# Side chains at the interface of a minibinder and a DUF2797 protein

The target is a bacterial DUF2797 domain-containing protein. Its site combines hydrophobic residues (Phe62, Tyr68, Val82, Trp169), polar residues (Gln64, Asn257) and many basic side chains.

Target sequence: MHTGALRKMHAALDPGTGRVRYTLQLGEAVIDLNGRLGTGLTVRATGERTCVLCGRAVTRFFGQGFCYPCSRDAPEASECIVRPELCRAHLGEGRDPAWERAHHDQEHLVYLSFTGGVKVGVTRSTQVPVRWIDQGAVQALPIARTPHRQCAGLIEVALKAVFADRTDWRAMLRHVQPPPDALPAQRPRALQAIPSALQAHALHAEAVVHLQYPVDHLPPKVRSVNLEKEPEVGGTLAAIKGQYLVWADGRVLNVRNHSGFHIELDDARPAGAPRS

Starting binder, a helical design of 93 residues: NEEDDEEFEEALEEALEFLREMMGASDEELEEIREEVREDYEENGSRLGIYFALIKFFGKQGDKYADDEDVEEGFNELLFDHHLLEEYNDAID

All structures and changes in binding described here come from computational prediction, with no laboratory measurement. Each mutant is built on, and compared with, the working design, meaning the best so far. Substitutions always refer to the binder.

## Mutant 1

Problem: How does F52M/V71Y/D81M/E87D affect the starting design?

Solution: It ranks far worse, with no reliable binding mode. Originally, Phe52 rests on target Glu79 and Val82, and Val71 on target Phe62, while Asp81 and Glu87 pair with target Lys229 and Arg166. No single substitution can be blamed.

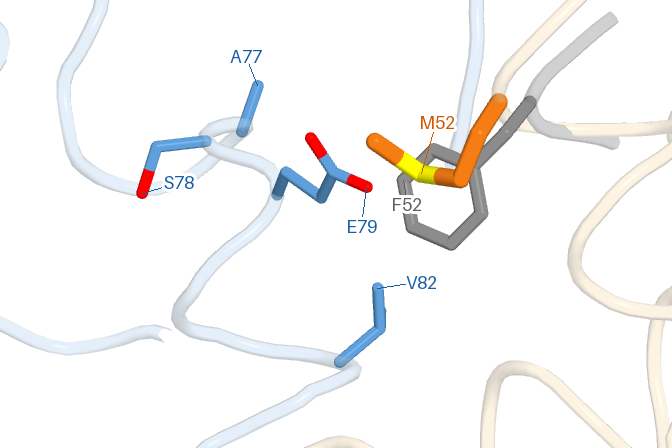
F52M, with the old side chain in gray, the new in orange, and target residues including Glu79 and Val82 in blue. In every panel, a dashed line is a polar contact in that particular model; some don't hold up in repeat predictions, and the text doesn't count them.

## Mutant 2

Problem: What does G59L do in helix 3?

Solution: It is predicted to be neutral and is not kept. Gly59 only grazes target Arg72, whereas leucine lies against both Arg72 and Tyr68. Elsewhere, binder Glu77 loses its salt bridge to target Lys229, perhaps offsetting the added packing.

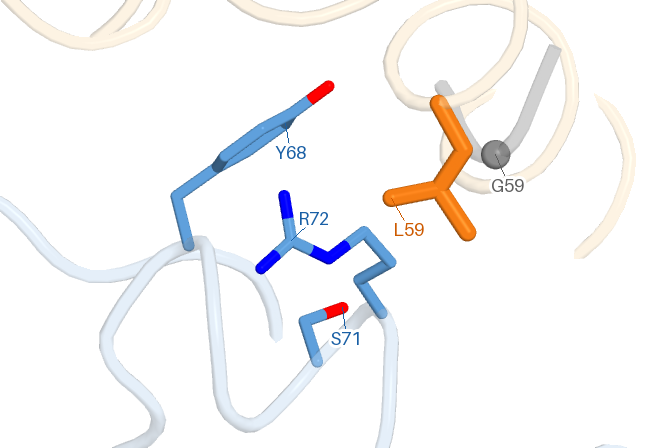
G59L beside target Tyr68, Ser71 and Arg72.

## Mutant 3

Problem: F52E exchanges a helix 3 aromatic ring for an acid. What follows?

Solution: The mutant ranks better and becomes the working design. Glu52 retains phenylalanine's contact with target Val82 and forms a salt bridge to target Arg83, which also gains one from binder Asp40. These pairings plausibly outweigh repulsion from nearby target Glu79.

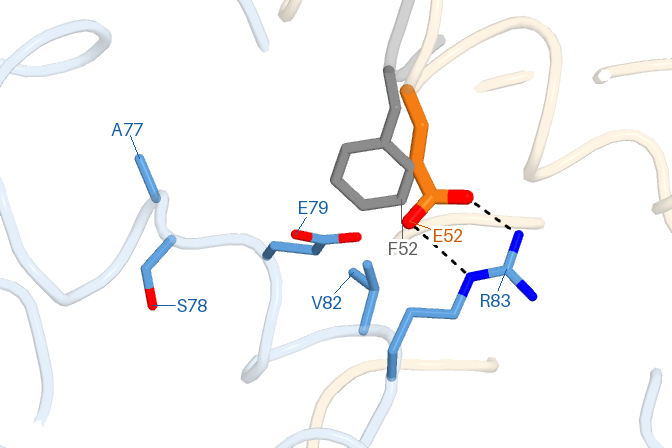
F52E near target Glu79, Val82 and Arg83.

## Mutant 4

Problem: How does L85T, in helix 5, fare?

Solution: It is computed to be highly unfavorable, and the binder cannot be placed with confidence. Leu85 sits against target Gln64 and Asn257. Threonine is shorter, branches near the backbone and favors helices less, so it may compromise both the packing and the helix.

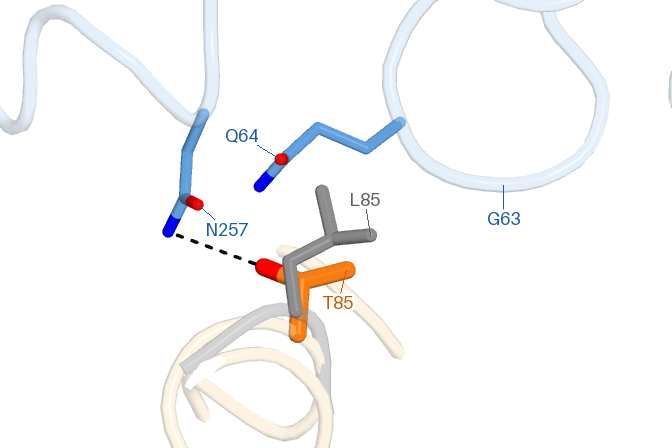
L85T with target Gly63, Gln64 and Asn257.

## Mutant 5

Problem: What is the effect of S46W, in the loop before helix 3?

Solution: The design ranks worse. Serine and tryptophan both contact target Arg166, and binder Tyr51 and Asp93 even gain interactions, so the contacts do not explain the decline.

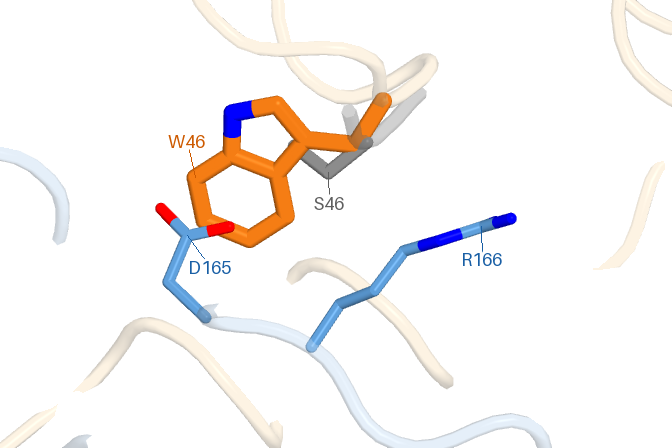
S46W next to target Asp165 and Arg166.

## Mutant 6

Problem: Where does N44E/G62I rank?

Solution: Far worse, without a dependable model of the complex. Asn44, in helix 2, normally touches target Lys160, and the backbone of loop residue Gly62 hydrogen-bonds to target Tyr68. Isoleucine may prevent a loop shape that glycine allows, although neither substitution is tested alone.

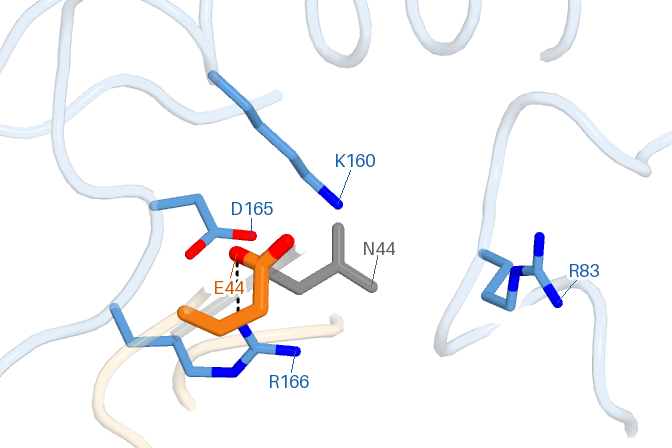
N44E with target Arg83, Lys160 and Arg166.

## Mutant 7

Problem: What happens when E87V removes a charge from helix 5?

Solution: The ranking is about the same, and Glu87 stays. In this working design, glutamate only brushes target Arg166, and valine finds no lasting partner. Binder Asp93 gains contacts while Ser46 and Asp90 lose some, possibly an even trade.

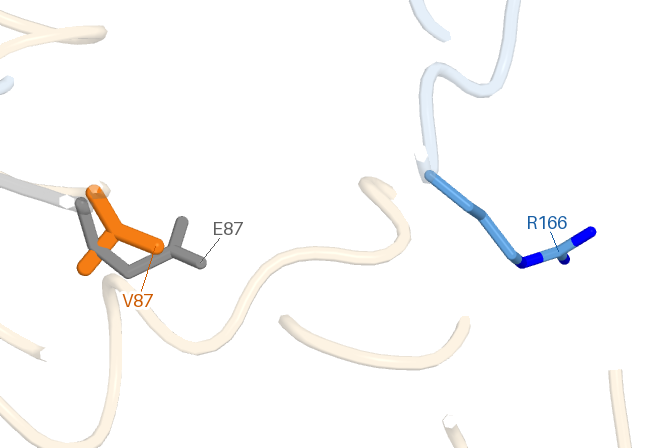
E87V and target Arg166.

## Mutant 8

Problem: How does the loop substitution D63H compare?

Solution: It is predicted to be deleterious. Asp63's salt bridge to target Arg72 disappears, and the backbone hydrogen bond to target Tyr68 passes from Gly62 to His63. Since histidine is mostly uncharged, the missing charge pair is the likely cost.

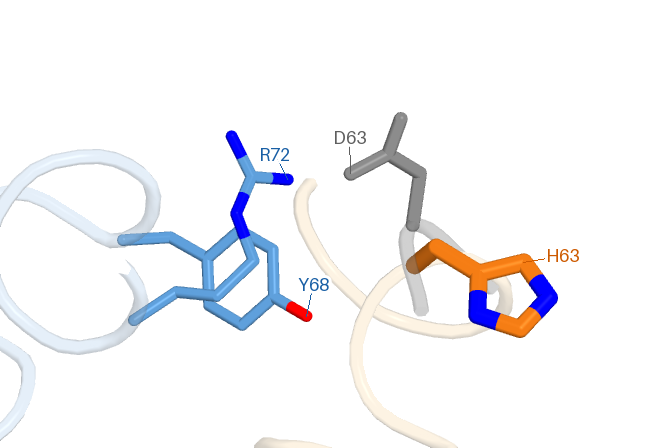
D63H near target Tyr68 and Arg72.

## Mutant 9

Problem: What comes of L48I/F80E/H83N/L85Y?

Solution: The combination ranks far worse and leaves the binder's placement uncertain. All four original residues pack against the target: Leu48 on Val82, Phe80 on Asn226, Asn257 and His258, His83 on Trp169, and Leu85 on Gln64 and Asn257. Reshaping so much surface together probably spoils the fit.

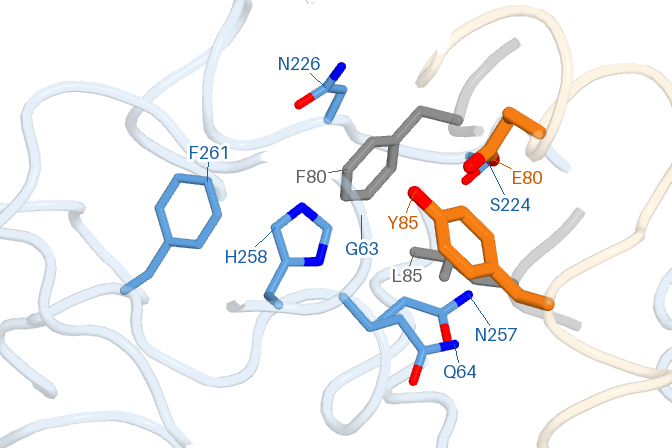
L85Y and F80E among target Gln64, Asn226, Asn257 and His258.

## Mutant 10

Problem: What is predicted for L48R/H83D/E86F/I92L?

Solution: A strongly deleterious effect, with no trustworthy bound structure. Charges replace Leu48 and His83, which face hydrophobic target Val82 and Trp169. Phenylalanine cannot reproduce Glu86's hydrogen bonds to target Tyr244 and Asn257, and Ile92, which rests on target Ile81, changes shape. Any of these could contribute.

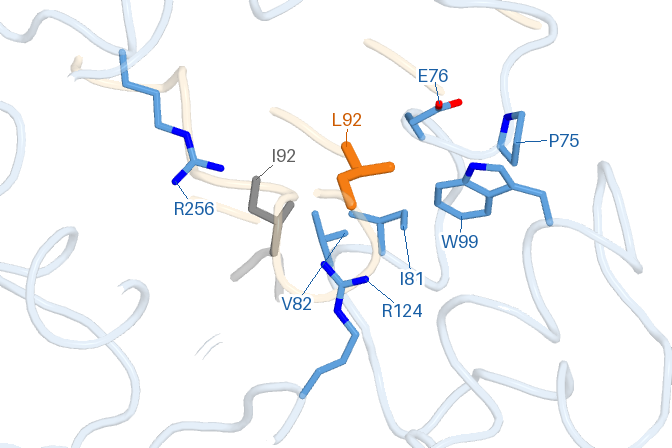
I92L, overlaid on the earlier design's pose, near target Ile81, Val82 and Arg124.

## Mutant 11

Problem: How does G49E/E72Y/H83Y/N89E rank?

Solution: It ranks far worse, and no clear docking emerges. Beforehand, Gly49 skims target Arg83, Glu72 contacts target Thr59, Arg60 and Phe62, and His83 meets target Trp169. Asn89 hydrogen-bonds to target Gln64, Arg256 and Asn257. Glutamate lacks its amide donor and might disrupt that network, though the effects cannot be separated.

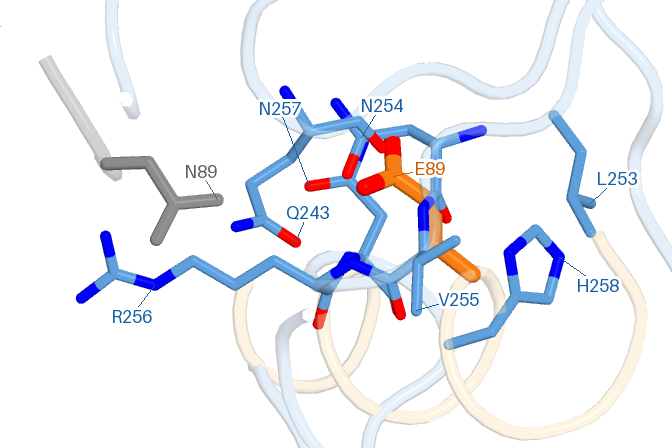
N89E, superimposed on the earlier design's pose, with target Asn254, Arg256 and Asn257.

## Mutant 12

Problem: What does E73L/L79F/F80L/Y88R, spanning helices 4 and 5, do?

Solution: It is computed to be very unfavorable, giving no credible binding mode. Glu73 hardly reaches target Arg60, but Leu79 covers target Gly63, Phe80 lies on target Asn226, Asn257 and His258, and Tyr88 meets target Gln64 and Val82. Disturbed packing is a plausible cause.

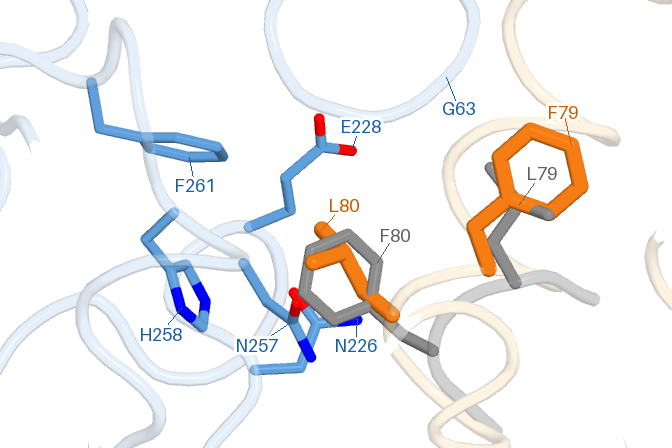
F80L and L79F by target Gly63, Asn226, Asn257 and His258.

## Mutant 13

Problem: What results from G59L/I92A?

Solution: The pair is predicted to be beneficial, and both substitutions enter the working design. Leu59 again reaches target Tyr68 and Arg72, where glycine has no stable contact. Near the C-terminus, Ala92 gives up packing on target Ile81 but keeps the backbone hydrogen bond to target Arg131. G59L alone is neutral in the starting design, so the gain may depend on I92A or the changed background.

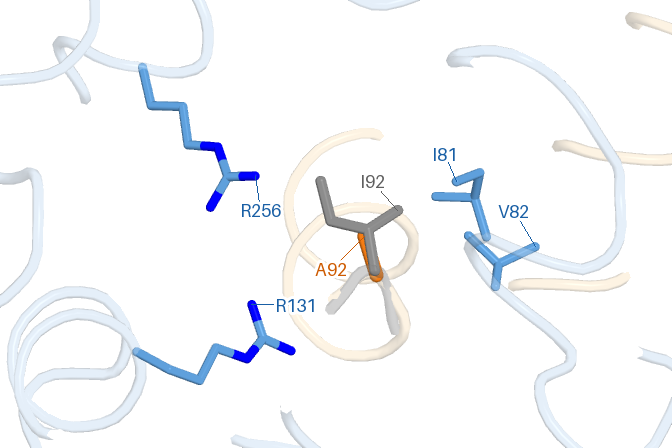
I92A with target Ile81, Val82 and Arg131.

## Mutant 14

Problem: How does E17D/N44T/E72L/F75Y fare?

Solution: It ranks better, and all four substitutions carry forward. In helix 4, Leu72 keeps glutamate's packing on target Arg60 and Phe62, and Tyr75 preserves the aromatic contact with Phe62. Binder Ile55 joins them, suggesting better hydrophobic cover for that ring. Binder position 17 has no lasting target contact either way, while Thr44 loses a hydrogen bond to target Lys160 and just grazes target Arg83. The credit belongs to the set.

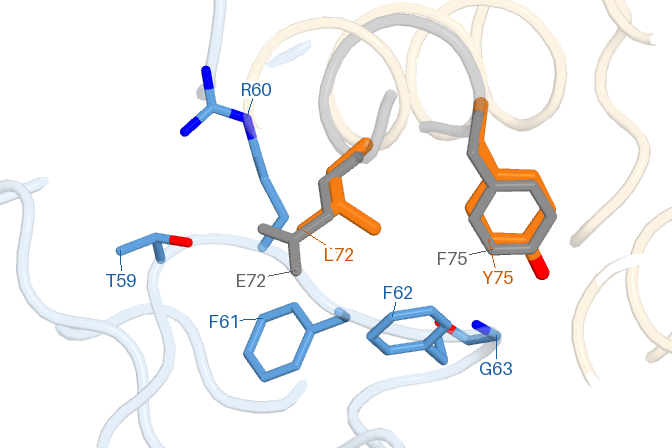
E72L and F75Y around target Arg60, Phe61 and Phe62.

## Mutant 15

Problem: What is the effect of L72F/N89R/A91E/A92N?

Solution: It is predicted to be severely deleterious, leaving the complex poorly defined. Every side chain grows. Leu72 and Ala91 previously sit against target Phe62 and Val82, Asn89 hydrogen-bonds to target Gln64 and Asn257, and the backbones of Asn89 and Ala92 engage target Arg131. Crowding may contribute, as may placing Arg89 among target arginines.

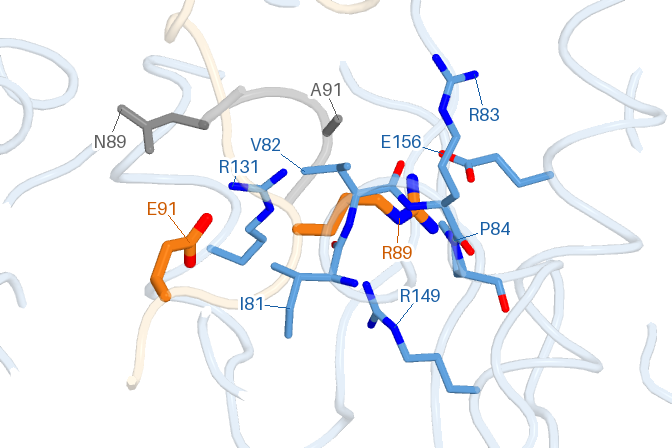
N89R and A91E, laid over the earlier design's pose, with target Val82, Arg131 and Arg149.

## Mutant 16

Problem: Where does F80E/L85Y rank?

Solution: It ranks worse. Glu80 keeps target Asn226 but loses the ring's contacts with target Asn257 and His258. Tyr85 only brushes target Gln64 and Asn257, where leucine packs. New hydrogen bonds elsewhere apparently fail to compensate. The drop is milder than in mutant 9, which also carries L48I/H83N and has a different background.

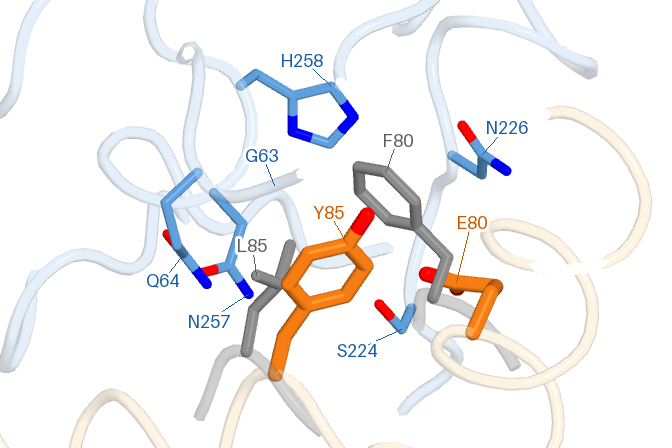
F80E and L85Y facing target Gln64, Asn226, Asn257 and His258.

## Mutant 17

Problem: What does E86I/E87A do in helix 5?

Solution: The pair is computed to be strongly unfavorable, with no convincing bound arrangement. It removes the groups through which Glu86 hydrogen-bonds to target Tyr244 and Asn257 and Glu87 pairs with target Arg166. The neutral E87V points toward Glu86 as the greater loss, though Glu87 lacks its salt bridge in that earlier working design.

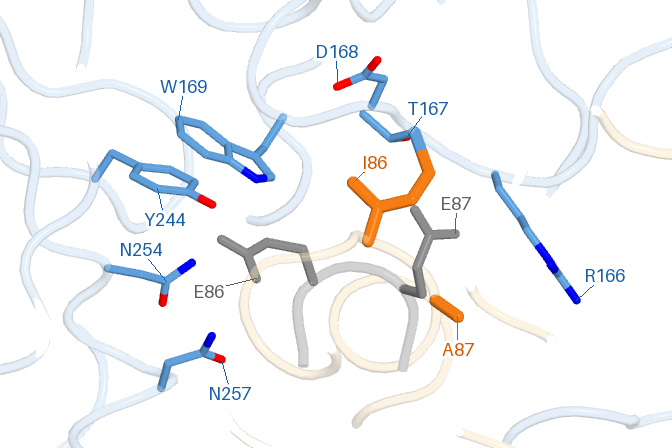
E86I and E87A near target Arg166, Trp169, Tyr244 and Asn257.

## What the target wants

The best design is mutant 14, carrying E17D/N44T/F52E/G59L/E72L/F75Y/I92A. It ranks far better than the start, and its interface is predicted with confidence.

Final sequence: NEEDDEEFEEALEEALDFLREMMGASDEELEEIREEVREDYEETGSRLGIYEALIKFFLKQGDKYADDEDVLEGYNELLFDHHLLEEYNDAAD

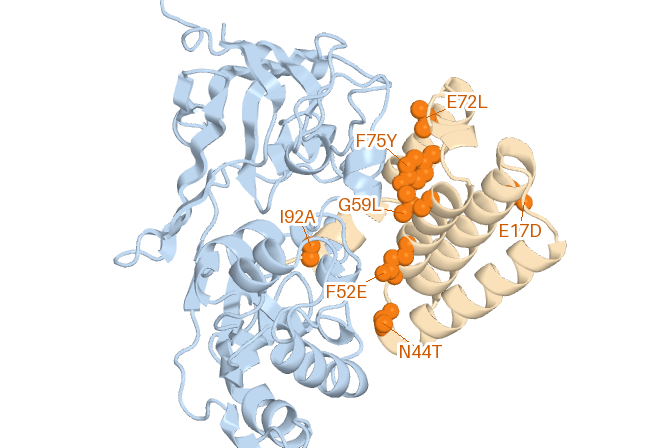
The final complex, with the target in pale blue, the binder in pale orange and side chains that differ from the start as orange spheres.

The predictions favor binder acids facing target arginines: Glu52 and Asp40 at Arg83, and Asp63 at Arg72. Binder Asp90 and Asp93, never substituted, add further salt bridges. Hydrophobic and aromatic side chains at binder positions 55, 58, 72 and 75 suit target Phe62, and Leu59 is favored together with a small Ala92.

The predictions also favor keeping the binder's helix 5 and its surroundings: leucine at 85, an aromatic ring at 80, and hydrogen-bonding Glu86 and Asn89, all converging on target Asn257. Of these, only Leu85 is tested alone. Substitutions to avoid include threonine at 85, tryptophan at 46, histidine at 63, and combinations that disturb the packing or hydrogen bonds around target Asn257.